# Side-chain substitutions in a nanobody against bleomycin resistance protein

The target is bleomycin resistance protein from Gammaproteobacteria: MSLRVVPELYCVDIDVSKHFYVDILGFSIKYQRPEEQFLFLTLDGVDLMLEGLNSEGRKWLTGDMNVPFGRGVNFQWDTNDIDNIYVRIQSLSPSSIYMELETKTYGCNDQLVTQKQFIVQDPNGYLFRFCEDS

The starting nanobody, numbered sequentially along its chain: QVQLVESGGGMVQPGGSLRLSCAASGFTFSYYHMSWVRRAPGKGPEWVSVISSFGLMISYADSVEGRFTISRDNAKNTLYLQMNSLKPEDTALYYCARAFSLRNLKADYWGQGTQVTVSS

Predicted complex (target, then binder):
Amino acid sequence: MSLRVVPELYCVDIDVSKHFYVDILGFSIKYQRPEEQFLFLTLDGVDLMLEGLNSEGRKWLTGDMNVPFGRGVNFQWDTNDIDNIYVRIQSLSPSSIYMELETKTYGCNDQLVTQKQFIVQDPNGYLFRFCEDS
Amino acid sequence: QVQLVESGGGMVQPGGSLRLSCAASGFTFSYYHMSWVRRAPGKGPEWVSVISSFGLMISYADSVEGRFTISRDNAKNTLYLQMNSLKPEDTALYYCARAFSLRNLKADYWGQGTQVTVSS
Repeated sequence: MSLRVVPELYCVDIDVSKHFYVDILGFSIKYQRPEEQFLFLTLDGVDLMLEGLNSEGRKWLTGDMNVPFGRGVNFQWDTNDIDNIYVRIQSLSPSSIYMELETKTYGCNDQLVTQKQFIVQDPNGYLFRFCEDS
Repeated sequence: QVQLVESGGGMVQPGGSLRLSCAASGFTFSYYHMSWVRRAPGKGPEWVSVISSFGLMISYADSVEGRFTISRDNAKNTLYLQMNSLKPEDTALYYCARAFSLRNLKADYWGQGTQVTVSS
């Protein structure tokens, strides 16, 4: 069993977040506890937890929660299929694209590496930066 | 063809309330951020409020925060602006606008506007 870090993302509206992650991004629900507004999601080895901010139960908060959420953090998402993911999000939720797809070339040791990336913002404000190196 | 049709404007006394509506058609409403923009007599456009496509990220201009409430109903393709505690300086033509970014508040389509007049 490999060790993993699994983010828990608090949500203003769990049903809106569920639609975004499951229907738009394509996550599967590994398990859920609807009475606690909790979802454990998985997609291609990426695991995420979603929890309604106003649900009952213990919360692990660093301070007051004001929209947009995710201040001071973003999530890099590596993929081998960035162009198809970009087109999918453009067709299903085009305003969720925070930064359009771009291509940049960097020096890496004695080689050039080309990176494509774009950024998606979820309904609560969390940023996901999709990246593909070639 | 994108259409945005505002309604609900009128004359009110200072301290009064109005509720503006904007009916959207010709595009998938839920795909876009929406905003209210106003133009007072002899002035350029002033951004009033924006609401994200999912309805969860909302911002207001400082001049209206605490008095105005933006909302949307994606099932009805309708944007709303509840205006309370109205002041003479809120007198303007109010436009519903379609926005693609929450960061620069640029609009690509505008409605015809609805007039709000606040005077004693």

None of these binders has been made or tested, so every structure and binding outcome is a prediction.

## Y31Q/F54V/F100I/R103I

Problem: Following Y31Q/F54V/F100I/R103I, how does the binder compare with the starting design?

Solution: It is predicted to bind worse. In the starting binder, Y31 rests on the target's L92 and P94, F54 on its hydrophobic V16, F20, I24 and P123, and R103 on its Y98, while F100 grazes its S95. The variant cannot be placed reliably, so lost packing is only a plausible cause.

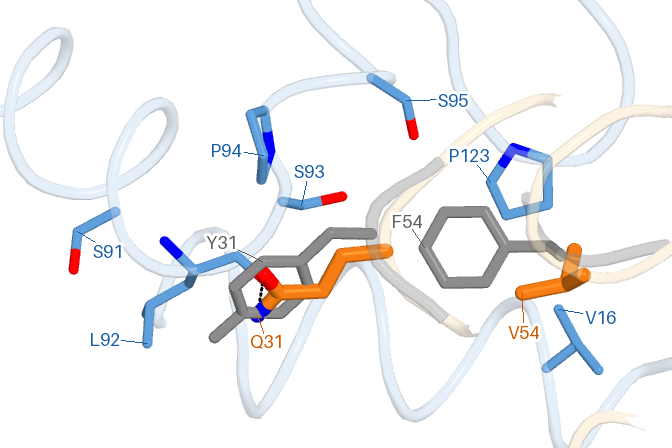
Y31Q and F54V near target P94 and V16, with old side chains gray, new ones orange and target residues blue. These views use one predicted model apiece and draw its polar contacts as dashes; only those that persist from model to model count as bonds in the text.

## Y31T/S101N

Problem: Would swapping the running best for the Y31T/S101N variant improve our hit?

Solution: Yes, a predicted improvement, and it becomes the running best. T31 gives up target L92, keeps P94 and adds a hydrogen bond between its own backbone and that of S95. N101 brushes target I97 and Y98, where serine had no steady contact. Binder S53 loses its bond to target S95, but the new backbone pairing may outweigh that.

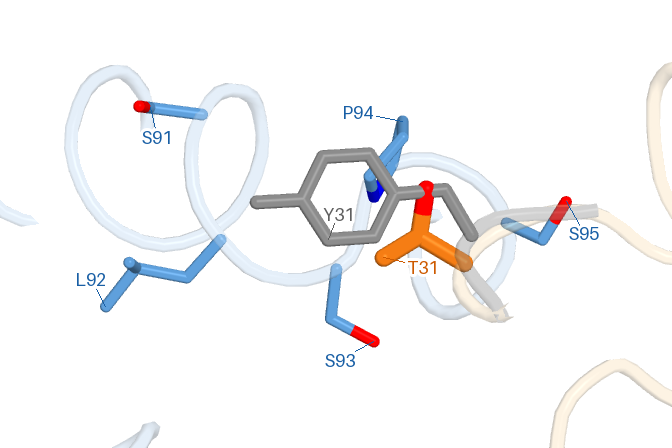
Y31T beside target L92, P94 and S95.

## T31I/Y32I/M57L/N101L

Problem: How does T31I/Y32I/M57L/N101L look for binding?

Solution: Very poor; predicted binding deteriorates sharply. T31 and Y32 in CDR1 lie against target P94, and M57 in CDR2 spans target V67, Q121 and N124. With all three binding loops altered, no dependable pose emerges, and no single substitution can be blamed.

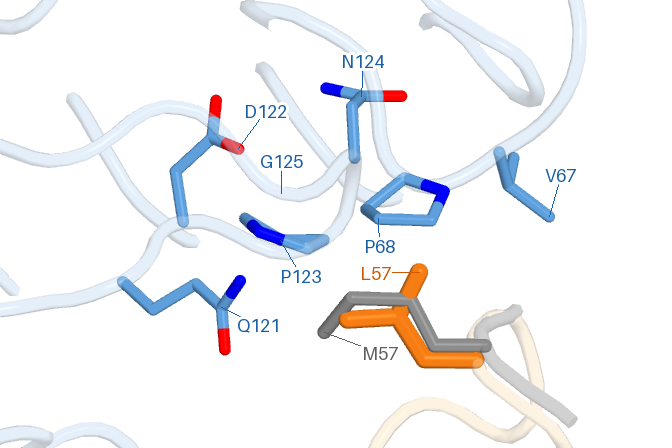
M57L among target V67, Q121 and N124.

## H33T/F54Q

Problem: Does H33T/F54Q improve, impair or maintain binding?

Solution: It is expected to impair binding. F54 covers target V16, F20 and P123, whereas Q54 reaches only V16, suggesting that a polar amide suits this hydrophobic patch poorly. T33 keeps a backbone hydrogen bond to target S95 but loses histidine's side-chain contacts there.

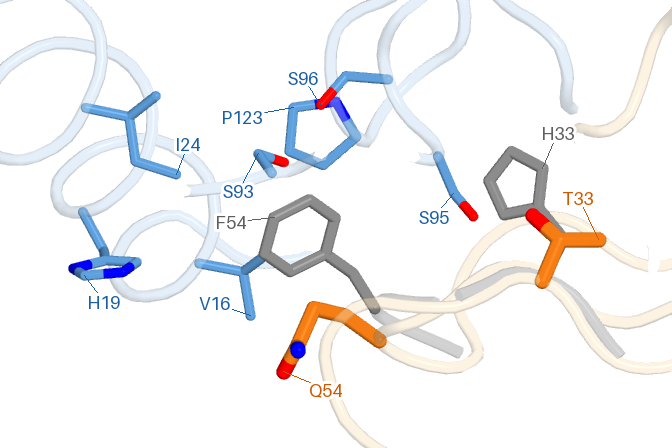
F54Q and H33T with target V16, P123 and S95.

## S53Q/L56I/A99V/K106R

Problem: Suppose S53Q/L56I/A99V/K106R were present. Would this become a poorer binder?

Solution: No, it is predicted to be a better one, and all four substitutions carry forward. The longer Q53 hydrogen-bonds to target S93 and S96, where serine only skimmed S95. I56 trades the target's charged D13 for its hydrophobic V67. The V99 backbone bonds to target S95, and R106 forms a salt bridge with target E100. Any of these could contribute.

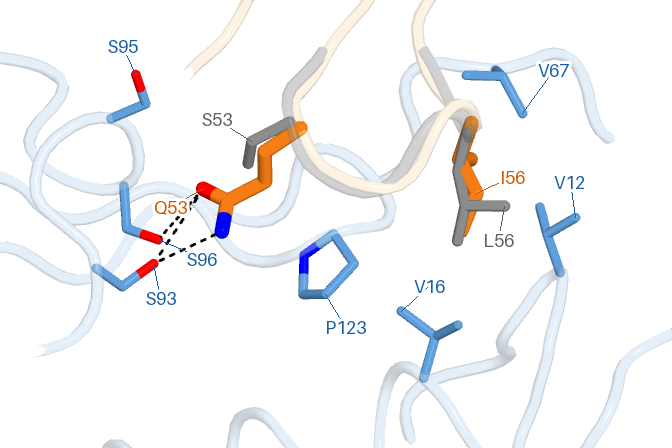
L56I and S53Q with target V12, V67, S93 and S96.

## Q53T/F54M/M57W/R103M

Problem: Following Q53T/F54M/M57W/R103M, how does the binder compare with the running best?

Solution: Its computed binding is far worse, with no trustworthy pose. Threonine may be too short for Q53's hydrogen bonds, and tryptophan too bulky for M57's place against target V67, Q121 and G125. The F54 ring on target V16 and the R103 side chain on target Y98 are replaced as well.

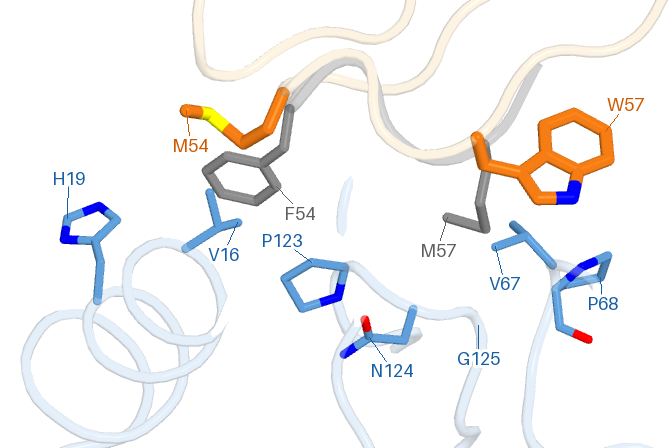
M57W and F54M laid onto the earlier design's pose, near target V16, V67 and P123.

## H33S/R106E

Problem: Would switching to the H33S/R106E variant improve our hit?

Solution: Yes, modelled binding improves, making this the running best. S33 keeps only the backbone bond to target S95, and E106 abandons the salt bridge with target E100. Those losses do not explain a gain. Perhaps the smaller serine lets neighbours settle: binder Q53 now leans on target S95, though it releases S93, and binder N101 bonds to the backbone of target I97.

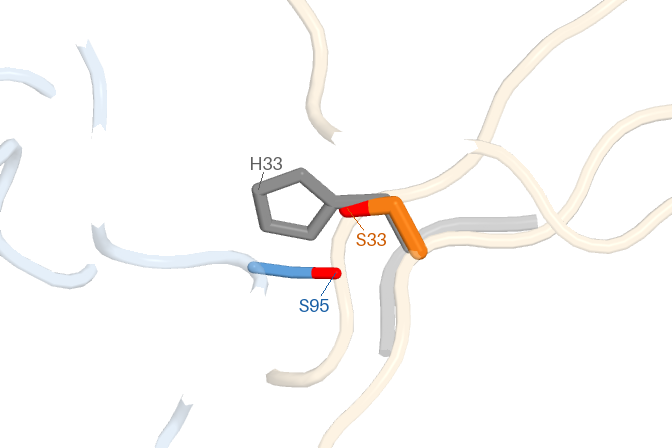
H33S next to target S95.

## T31F/I56Y

Problem: How does T31F/I56Y look for binding?

Solution: Poor; predicted binding declines. F31 retains threonine's contacts and adds target L92. Y56 gains a hydrogen bond to target D13 but leaves V67 and P123. That lost hydrophobic packing may matter more than the additions, although neither substitution is assessed alone.

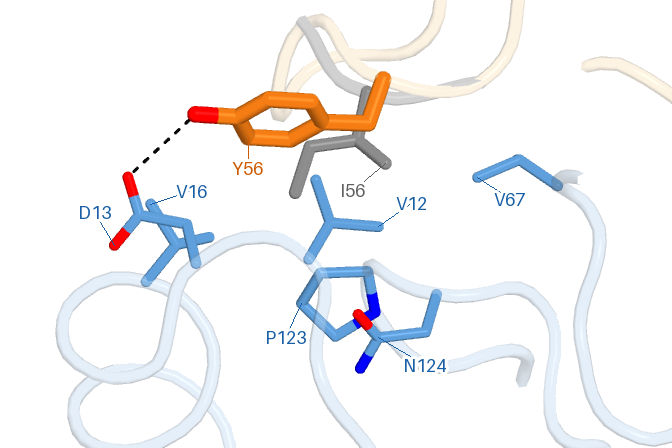
I56Y among target D13, V67 and P123.

## T31R/Y32R/I56V/N101L

Problem: Is T31R/Y32R/I56V/N101L likely to improve, impair or maintain binding?

Solution: It is predicted to impair binding severely. The variant has no convincing placement, so the reasons are guesses. Two arginines bring charge to positions that rest on the target's nonpolar P94, valine offers less hydrophobic surface than I56, and leucine cannot reproduce N101's hydrogen bond to target I97.

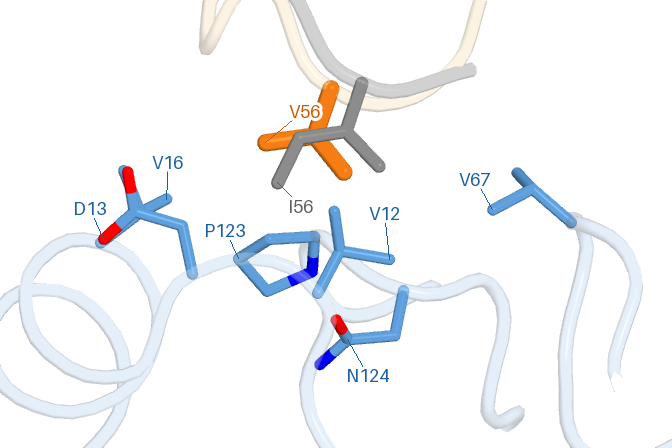
I56V near target V12, V16, V67 and P123.

## F54Y/I56R

Problem: Suppose the binder carried F54Y/I56R. Would it become a poorer one?

Solution: Yes, a much poorer one by prediction. F54 and I56 together cover target V12, V16, F20, I24, V67 and P123. Burying a hydroxyl and a positive charge there is probably costly, though the variant's pose is too uncertain to confirm this.

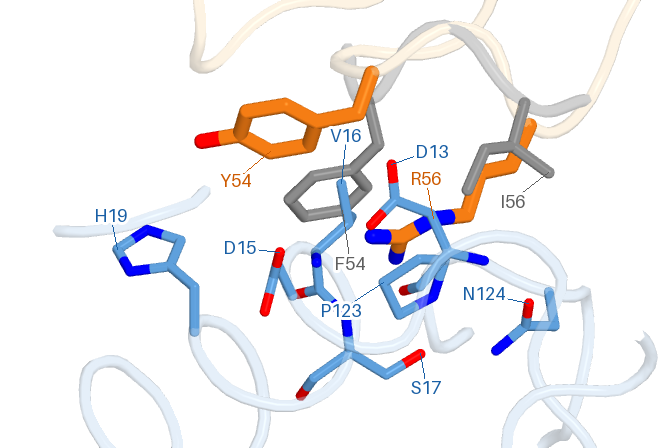
F54Y and I56R overlaid on the earlier design's pose, near target D13, V16 and P123.

## Y32A/I56P

Problem: After Y32A/I56P, how does binding compare with the running best?

Solution: It is computed to be far worse, and the complex has no well-defined arrangement. Alanine removes the ring that meets target P94. Proline replaces a side chain nestled against target V12, V16, V67 and P123, and may also distort the CDR2 backbone.

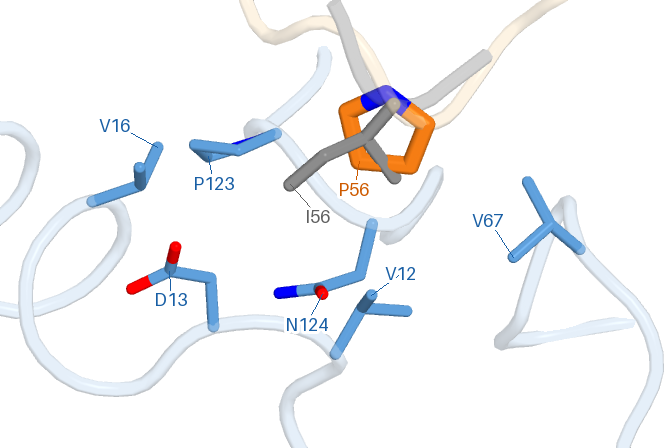
I56P laid onto the earlier design's pose, beside target V12, V16 and V67.

## S52D/Q53D/M57L/R103F

Problem: Would trading the running best for S52D/Q53D/M57L/R103F improve our hit?

Solution: No, a large predicted setback, without a reliable pose. S52 has no steady target contact, but Q53 bonds to target S96, and adjacent aspartates there may be hard to strip of water. Phenylalanine cannot supply R103's bond to the backbone of target Y98, and leucine introduces branching where M57 meets target Q121.

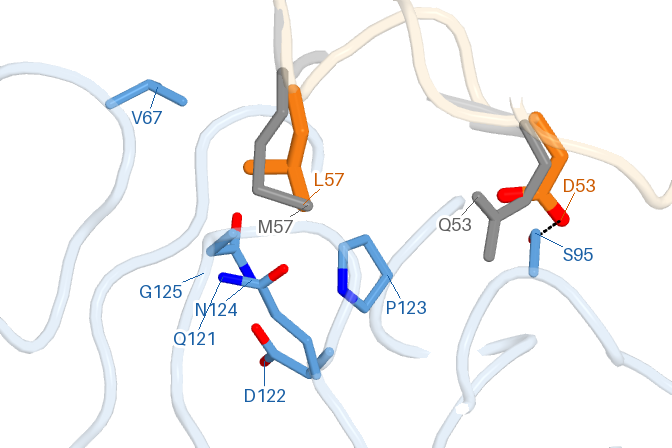
M57L and Q53D with target V67, S95 and Q121.

## S33H/Q53D/M57L/R103Q

Problem: How does S33H/Q53D/M57L/R103Q look for binding?

Solution: Very poor; modelled binding falls steeply. D53 loses the hydrogen bond to target S96, and L57 exchanges target Q121 for P68. H33 contacts target S95 and Q103 still bonds to target Y98, but binder T31 and F100 lose their earlier backbone bonds with S95, though T31 forms another. Disturbing this network may contribute.

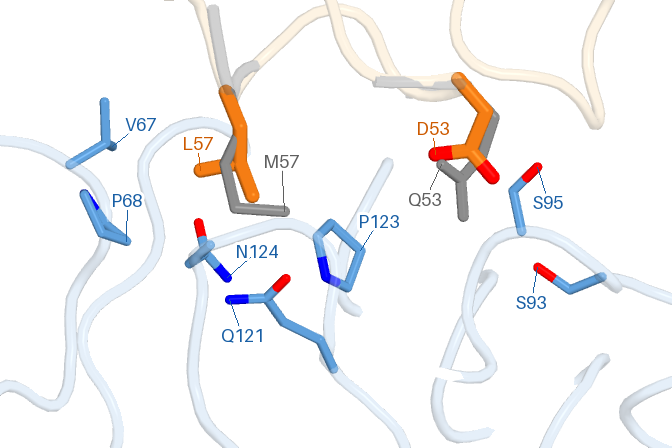
M57L and Q53D with target P68, S95 and Q121.

## T31L/S33H/Q53H/N104R

Problem: Should T31L/S33H/Q53H/N104R improve, impair or maintain binding?

Solution: It is expected to impair binding greatly. H53 preserves glutamine's contacts, and position 104 has no steady partner either way. However, L31 loses target P94 and the backbone pairing with S95, while binder Y32, F100 and N101 also shed contacts. The bulkier L31, or H33 pressing on target S95, may displace these loops.

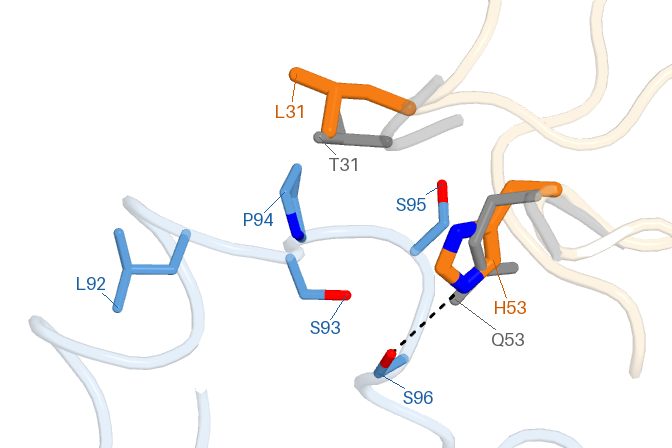
T31L and Q53H along target P94, S95 and S96.

## T31Q/I56S

Problem: Suppose T31Q/I56S were present. Would the binder be poorer?

Solution: Yes, it is predicted to be far poorer, and no credible pose results. Serine is probably too small and polar to replace I56 against target V12, V16, V67 and P123, while glutamine may upset T31's fit at target P94 and S95.

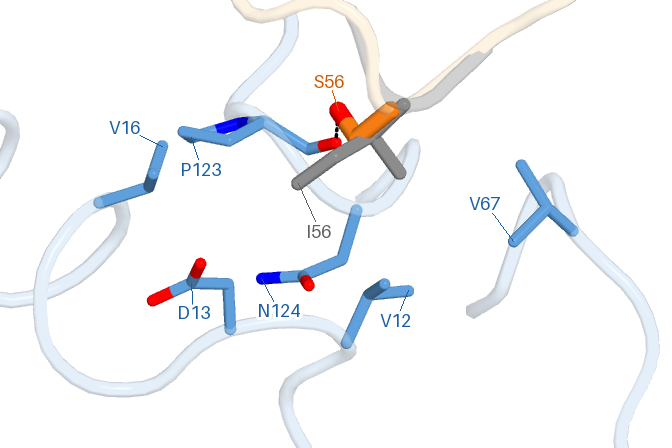
I56S facing target V12, V16, V67 and P123.

## What this target wants from a binder

The overall best carries Y31T/H33S/S53Q/L56I/A99V/S101N/K106E. It is predicted to bind far better than the start, with a confidently modelled interface.

Its sequence is: QVQLVESGGGMVQPGGSLRLSCAASGFTFSTYSMSWVRRAPGKGPEWVSVISQFGIMISYADSVEGRFTISRDNAKNTLYLQMNSLKPEDTALYYCARVFNLRNLEADYWGQGTQVTVSS

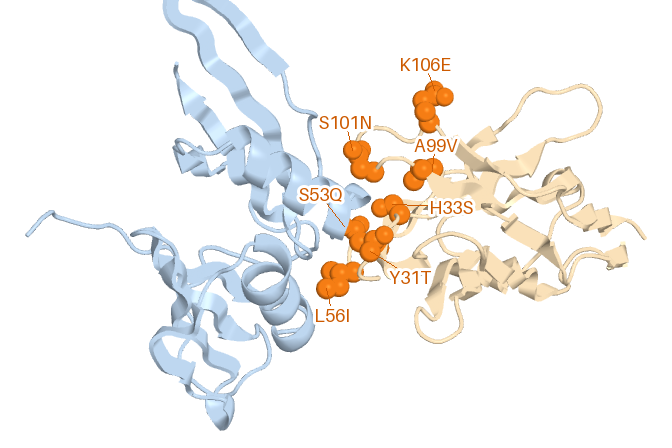
The whole final complex, with the target pale blue, the binder pale orange and side chains that differ from the start as orange spheres.

The predictions favor hydrophobic CDR2 side chains: F54 and I56 on the patch around target V16 and P123, and flexible M57 against target V67 and Q121.

Along target P94 to Y98, they favor hydrogen bonding, much of it involving backbone. The binder's small T31 and S33, along with F100, bond to target S95, while its Y32 rests on target P94. Binder Q53, N101 and R103 supply polar side chains that reach target S96, I97 and Y98, respectively. The salt bridge to target E100 appears dispensable.

Because substitutions always come in groups here, individual preferences remain inferences. Still, the predictions argue against polar or charged residues at binder positions 54 and 56, bulk at 31 and 33, aspartate at 53, and replacing Y32, F54, M57 or R103.